Scientist: The surface this binder covers takes in two helices, a loop and a bit of strand on a Rossmann fold domain-containing protein from Erythrobacter sp.

The target sequence is: MALAQYQVSELPESPLEASAAFFAEHLDAARSVACGGDLLIILPSAGPDHAEWRQAVARDMARDAAPSRVNVIGAGDQAQKETLIRYLADAKGVTGHYSQTND

The starting design, a 94-residue minibinder, is: SKEEKELLEKIKKTDFKDPKEVVKLGKEFKKVLAKEKSKKAAKLLLSRLVEQMKAEGMAELFAKPELSIAYNDLLYFVYKNFGDDPEIKAYFAF

Folding the sequences together gives this model.
């Protein structure tokens, strides 16, 4: 029932450095949370050049954590973040998805 | 309206197993809804999307990332615009 949230406050600007930092610093902790239930990973807002690695994280972690759902959002705006959280909590068939807020 | 009627027909005729068709439908759906909100079109679109997701299972949908992305984009768009409507919100509990 509860959608656990794993929030990452800062990542490097470049996609290569950001993905490397995520895997090195956050992957193990996020996987541990996903063992206990559905997980939402909240990353800082980022441009479209980050979308591919973020989508891959969402898909691969969801596959690894099944039947737990794993989804990823990039969130810079609190109101849009809250809307995405409610959507993902309600949309129980949705897993392995990356969304970015429009701000 | 004429645009709404045409959209309803496109929702009925679209092959929801073809990601290119779903993306094309989504662009038209968003274009029409930018001009006039249509709960009728939203409900029809949701019913087609959810029906396919139930029939194929989430694992099959996930194995086709282009299709999964197209579905989730439309589901989120409908939720964002109509999520407070109880009839529409009920579709998201599948």
């Amino acid at each position: 029932m509860a959608l656990a949230q794993y929030q990452v406050s800062e990542l490097p600007e470049s996609p290569l450095e950001a993905s490397a930092a995520f895997f090195a610093e956050h992957l193990d902790a996020a996987r541990s949370v996903a063992c206990g239930g559905d997980l939402l990973i909240i990353l800082p807002s980022a441009g479209p050049d980050h979308a591919e690695w973020r989508q891959a994280v969402a898909r691969d972690m969801a596959r690894d954590a099944a039947p737990s759902r794993v989804n990823v959002i990039g969130a810079g705006d609190q109101a849009q973040k809250e809307t995405l959280i409610r959507y993902l909590a309600d949309a129980k068939g949705v897993t392995g998805h990356y969304s970015q807020t429009n701000d | 309206s004429k645009e709404e009627k045409e959209l309803l027909e496109k929702i009925k005729k679209t092959d929801f197993k073809d990601p290119k068709e779903v993306v094309k439908l989504g662009k038209e759906f968003k274009k029409v809804l930018a001009k006039e909100k249509s709960k009728k079109a939203a409900k029809l679109l949701l019913s087609r999307l959810v029906e396919q997701m139930k029939a194929e299972g989430m694992a099959e949908l996930f194995a086709k990332p282009e299709l999964s992305i197209a579905y989730n984009d439309l589901l989120y768009f409908v939720y964002k615009n109509f999520g407070d409507d109880p009839e529409i919100k009920a579709y998201f509990a599948f």

Colleague: Every structure and binding effect we discuss is a computed prediction, not a measurement.

Scientist: The first step puts lysine in place of the binder's Tyr76, which lies against the target's Leu84 and Tyr87. Should I expect that to boost binding?

Colleague: No, expect a steep decline. No reliable bound arrangement emerges, probably because a flexible, charged side chain covers that hydrophobic patch poorly. The starting design remains the current lead.

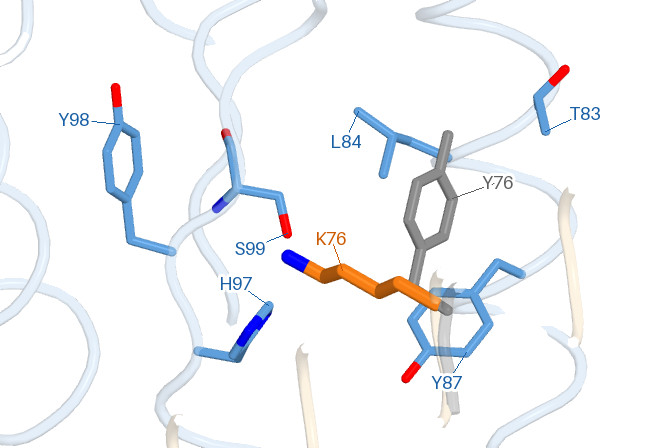
Lysine (orange) in place of Tyr76 (gray), overlaid on the earlier pose, with target residues including Leu84 and Tyr87 in blue. Each close-up shows one of several predicted models, with close polar atoms joined by dashes; the description keeps to bonds found in a majority of the models.

Scientist: The binder's terminal Phe94 rests on the target's Gly93. How does tryptophan in its place alter recognition?

Colleague: Recognition is predicted to improve, so this becomes the current lead. Tryptophan also rests on Gly93, and its broader ring may better cover the backbone that glycine leaves exposed. Elsewhere, the binder's Asn72 gains packing and a hydrogen bond with the target's Tyr87, while its Phe62 loses contact with the target's Arg63.

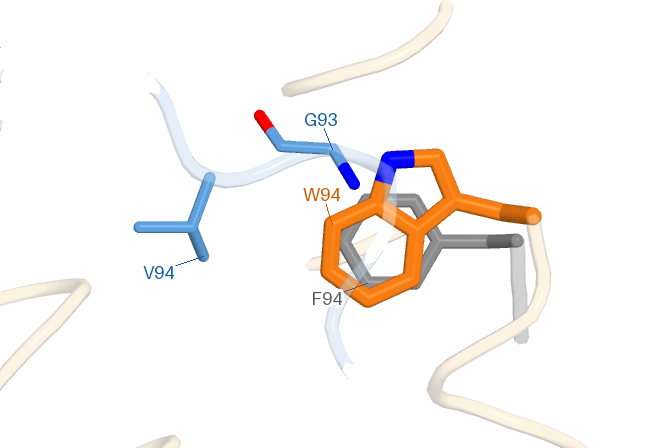
Tryptophan in place of Phe94, beside the target's Gly93 and Val94.

Scientist: That Phe62 now sits against the target's Thr95 and Gly96. Does threonine in its place weaken or strengthen the grip?

Colleague: It strengthens the predicted grip, and joins Trp94 in the current lead. Threonine hydrogen-bonds to the target's Arg63, so a small polar residue seems to suit this arginine-bearing edge better than a large ring.

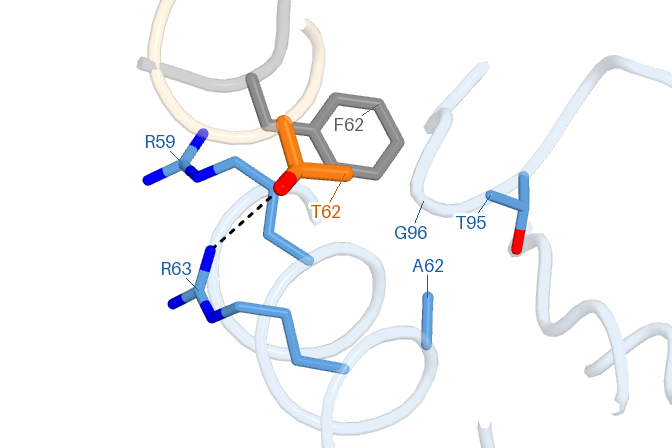
Threonine in place of Phe62, with the target's Arg59, Arg63, Thr95 and Gly96.

Scientist: The binder's Leu75 packs against the target's Tyr87. Tell me whether aspartate in its place affects binding.

Colleague: It seems to: predicted binding weakens sharply, and the binder has no dependable placement. Pressing a carboxylate against an aromatic ring probably strips away its water without supplying a compensating partner.

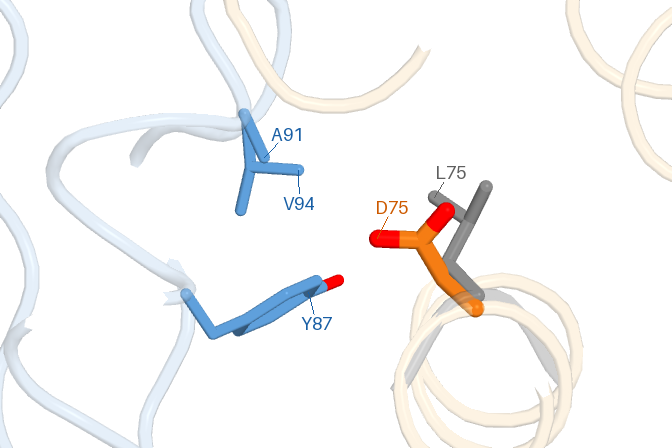
Aspartate in place of Leu75, overlaid on the earlier pose near the target's Tyr87, Ala91 and Val94.

Scientist: Should I expect a boost from valine in place of that same Leu75?

Colleague: No, expect a decline, though a milder one. Valine still touches the target's Tyr87, but the binder's Asn72 loses its hydrogen bond to that residue. Being hydrophobic is apparently not enough, and leucine's reach may matter too. Leucine stays.

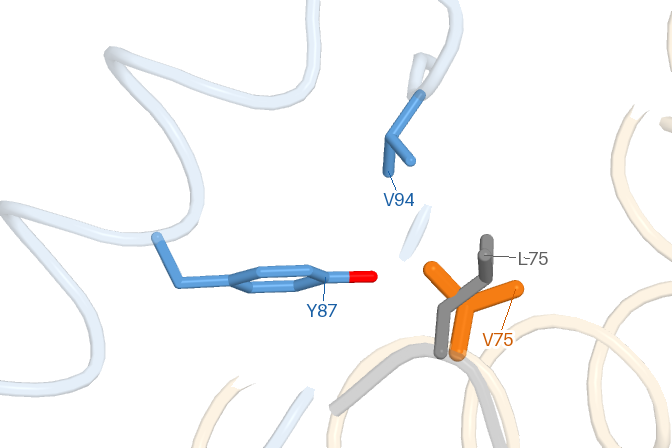
Valine in place of Leu75, with the target's Tyr87 and Val94.

Scientist: How does aspartate in place of the binder's Trp94, which covers the target's Gly93, alter recognition?

Colleague: Recognition worsens greatly in the prediction. Aspartate only grazes Gly93, and the hydrogen bond from the binder's Thr62 to the target's Arg63 disappears. Taken with phenylalanine and tryptophan, this suggests that a broad, uncharged surface helps here.

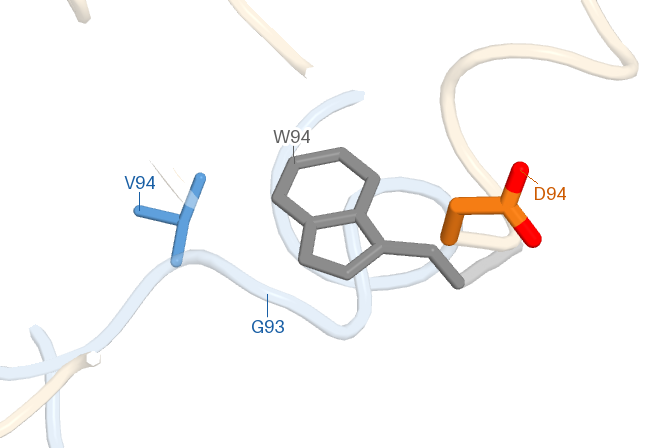
Aspartate in place of Trp94, beside the target's Gly93 and Val94.

Scientist: The binder's Asn72 hydrogen-bonds to the target's Tyr87 and touches its Val94 and His97. Does tyrosine in its place weaken or strengthen the grip?

Colleague: It weakens the computed grip severely, leaving no trustworthy model of the complex. Tyrosine can form hydrogen bonds, but its ring is probably too bulky to fit where the compact amide does.

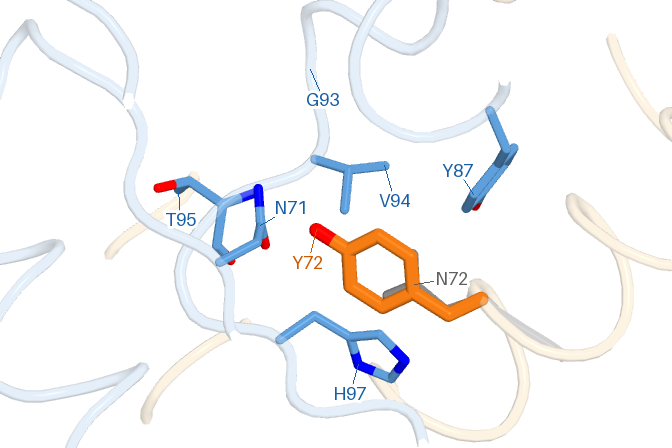
Tyrosine in place of Asn72, overlaid on the earlier pose among the target's Tyr87, Val94 and His97.

Scientist: The binder's Ala93, in its tail, only brushes the target's Asp90 and Lys92. Tell me whether glycine in its place affects binding.

Colleague: It seems to: predicted binding falls a long way, with no convincing docked position. Such faint contacts don't explain that. Glycine might loosen the backbone between the binder's Phe92 and Trp94, both of which touch the target.

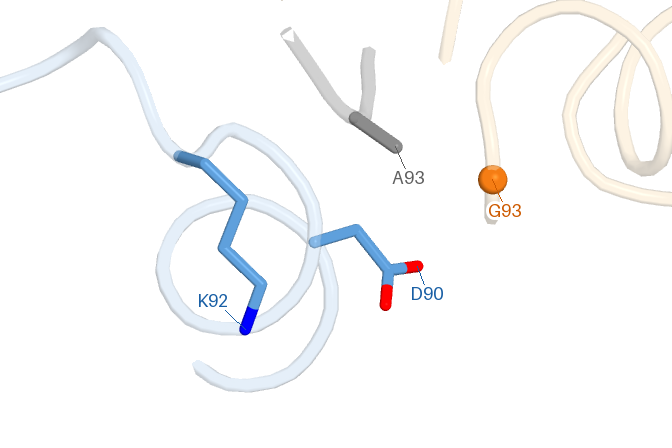
Glycine in place of Ala93, overlaid on the earlier pose near the target's Asp90 and Lys92.

Scientist: The binder's Phe92 packs against the target's Tyr87 and Ala91, and forms a backbone-to-backbone hydrogen bond with its Lys92. Should I expect tyrosine in its place to boost binding?

Colleague: No, expect a large decline. Tyrosine keeps those contacts, and adds packing on the target's Asp90 and a backbone hydrogen bond with its Ala91. However, the binder's Thr62 and Asn72 lose their hydrogen bonds to the target's Arg63 and Tyr87. Accommodating the hydroxyl may shift the whole binder, so local gains can mislead.

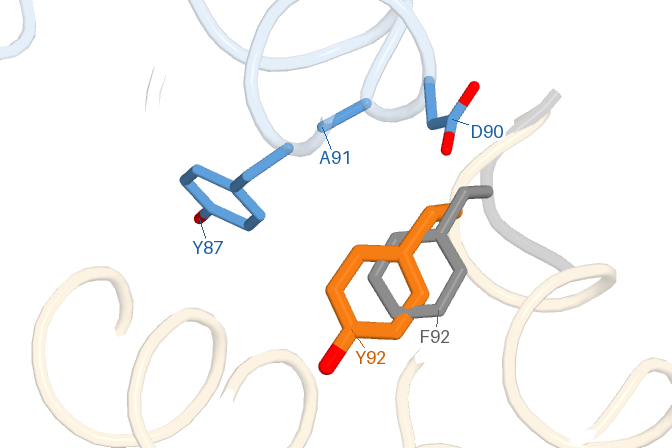
Tyrosine in place of Phe92, with the target's Tyr87, Asp90 and Ala91.

Scientist: How does glutamine in place of that same Phe92 alter recognition?

Colleague: Predicted recognition is again far worse, and this time the binder finds no clear seat. Both replacements add polarity, which suggests that the spot beside the target's Tyr87 and Ala91 prefers a purely nonpolar ring.

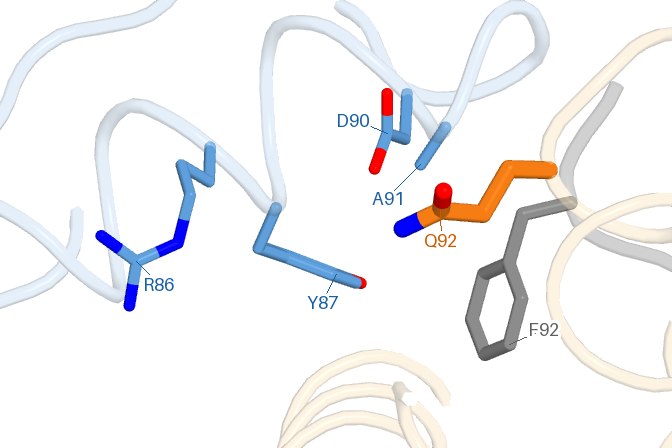
Glutamine in place of Phe92, overlaid on the earlier pose near the target's Tyr87, Asp90 and Ala91.

Scientist: Back at the binder's Asn72, between the target's Tyr87, Val94 and His97, does isoleucine in its place weaken or strengthen the grip?

Colleague: It weakens the modelled grip drastically, and the bound arrangement becomes uncertain. Isoleucine is much smaller than tyrosine, but it is branched and cannot hydrogen-bond through its side chain. The position seems to need both compactness and polarity.

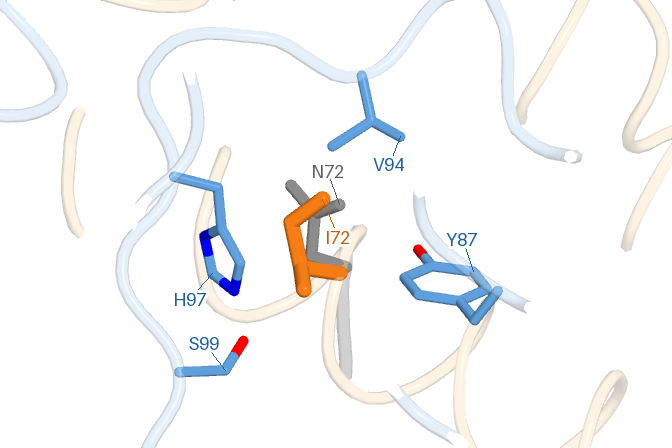
Isoleucine in place of Asn72, overlaid on the earlier pose among the target's Tyr87, Val94 and His97.

Scientist: The binder's Tyr79 lies across the target's Arg86, Tyr87 and Asp90, and hydrogen-bonds to that aspartate. Tell me whether serine in its place affects binding.

Colleague: It seems to: binding is predicted to weaken greatly, and no credible complex results. Serine keeps a hydroxyl, but probably cannot reach Asp90 or replace the ring's packing along the target helix.

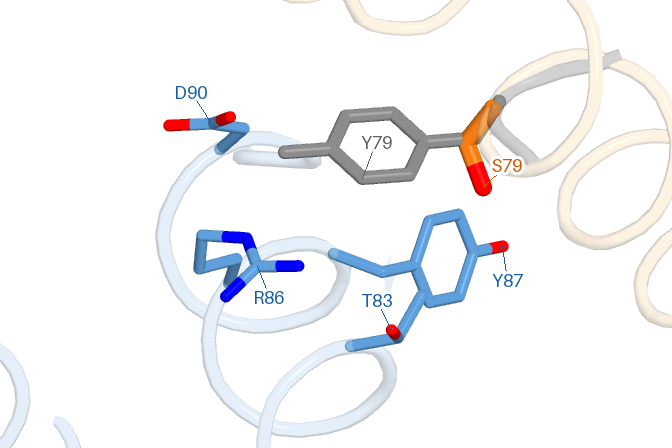
Serine in place of Tyr79, overlaid on the earlier pose near the target's Arg86, Tyr87 and Asp90.

Scientist: The binder's Met53, in its third helix, makes only glancing contact with the target's Gly93. Should I expect serine in its place to boost binding?

Colleague: No, expect a decline. Serine has no consistent contact with the target. The binder's Met58 picks up the target's Val94, but its Thr62 loses the hydrogen bond to the target's Arg63. Methionine may act indirectly, by supporting the binder's own packing.

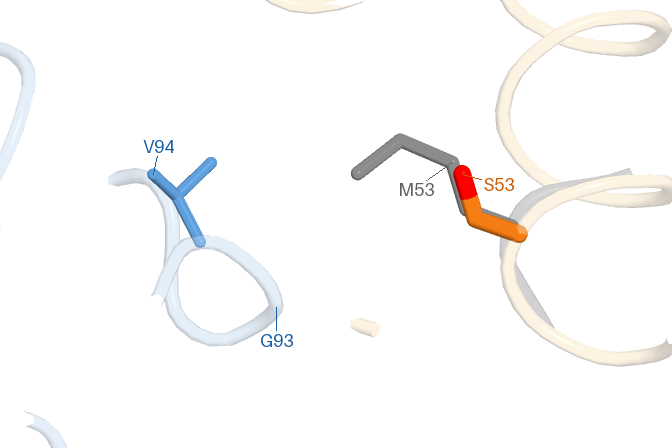
Serine in place of Met53, near the target's Gly93 and Val94.

Scientist: How does tyrosine in place of the binder's Leu75, against the target's Tyr87, alter recognition?

Colleague: Recognition is computed to worsen markedly, with no position for the binder that can be trusted. The ring may crowd the site. Given aspartate and valine as well, a hydrophobic side chain of leucine's size looks like the best fit.

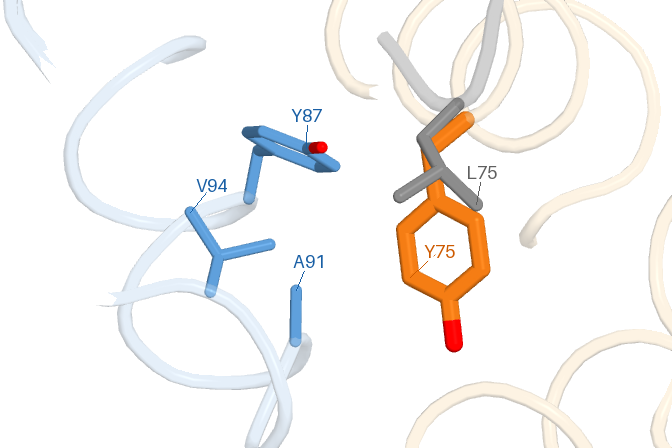
Tyrosine in place of Leu75, with the target's Tyr87, Ala91 and Val94.

Scientist: Does glycine in place of the binder's Tyr79, which spans the target's Arg86, Tyr87 and Asp90, weaken or strengthen the grip?

Colleague: It weakens the predicted grip greatly, and the docking is again unresolved. Glycine can destabilise a helix, but serine fares badly too, so losing the ring and its far-reaching hydroxyl is the likelier shared cause.

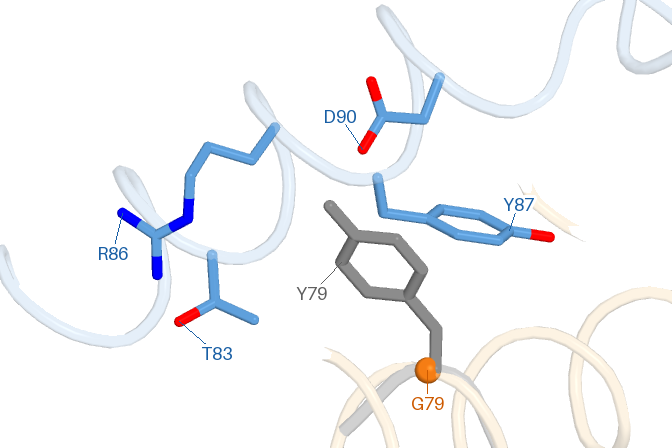
Glycine in place of Tyr79, overlaid on the earlier pose near the target's Arg86, Tyr87 and Asp90.

Scientist: The binder's Met58 touches the target's Gly93 and Thr95. Tell me whether proline in its place affects binding.

Colleague: It seems to: predicted binding improves, and this mutation enters the current lead. Proline keeps the Gly93 contact but gives up Thr95, so contacts alone don't explain the gain. It sits early in the binder's fourth helix, where its rigid ring may steady the backbone.

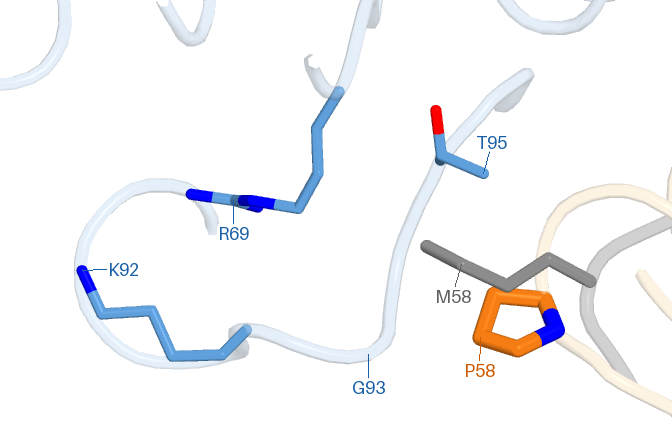
Proline in place of Met58, with the target's Lys92, Gly93 and Thr95.

Scientist: In this lead, the binder's Met53 skims the target's Gly93 and Val94. Should I expect lysine in its place to boost binding?

Colleague: No, expect a steep decline. Lysine still brushes Gly93, but the binder's Pro58 loses its packing there, and its Thr62 loses both contact with the target's Arg59 and the hydrogen bond to Arg63. As with serine, replacing a hydrophobic residue may unsettle the neighbouring helix, and a charge seems more disruptive still.

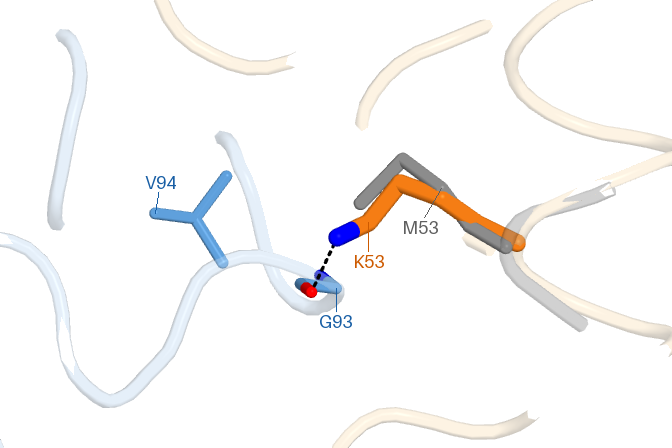
Lysine in place of Met53, near the target's Gly93 and Val94.

Scientist: Which design comes out best overall?

Colleague: The one with tryptophan in place of Phe94, threonine in place of Phe62 and proline in place of Met58. It is predicted to bind far better than the starting design, with a confidently modelled interface.

Its sequence is: SKEEKELLEKIKKTDFKDPKEVVKLGKEFKKVLAKEKSKKAAKLLLSRLVEQMKAEGPAELTAKPELSIAYNDLLYFVYKNFGDDPEIKAYFAW

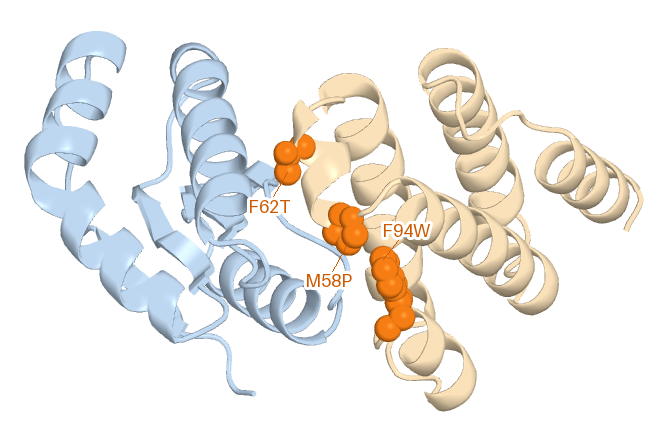
The whole final complex, with the target pale blue, the binder pale orange and the side chains that differ from the start as orange spheres.

Scientist: So what does this target want from a binder?

Colleague: The predictions favor a close fit around the target's Tyr87. On the binder, that means a compact hydrogen-bonding Asn72, a medium-sized hydrophobic Leu75, aromatic Tyr76 and Phe92, and Tyr79 reaching across to the target's Asp90.

Around that core, they favor a broad Trp94 and a rigid Pro58 against the target's Gly93, and a small polar Thr62 bonding to its Arg63. The binder's Pro65 touches the target's Arg59, and its Lys89 forms a salt bridge with the target's Asp90, though no step tests either.

They argue against charge at binder positions 53, 75, 76 and 94, extra bulk at 72 and 75, a nonpolar side chain at 72, added polarity at 92, and shrinking 75 or 79. They also favor keeping the binder's Met53 and Ala93, which seem to matter despite hardly meeting the target.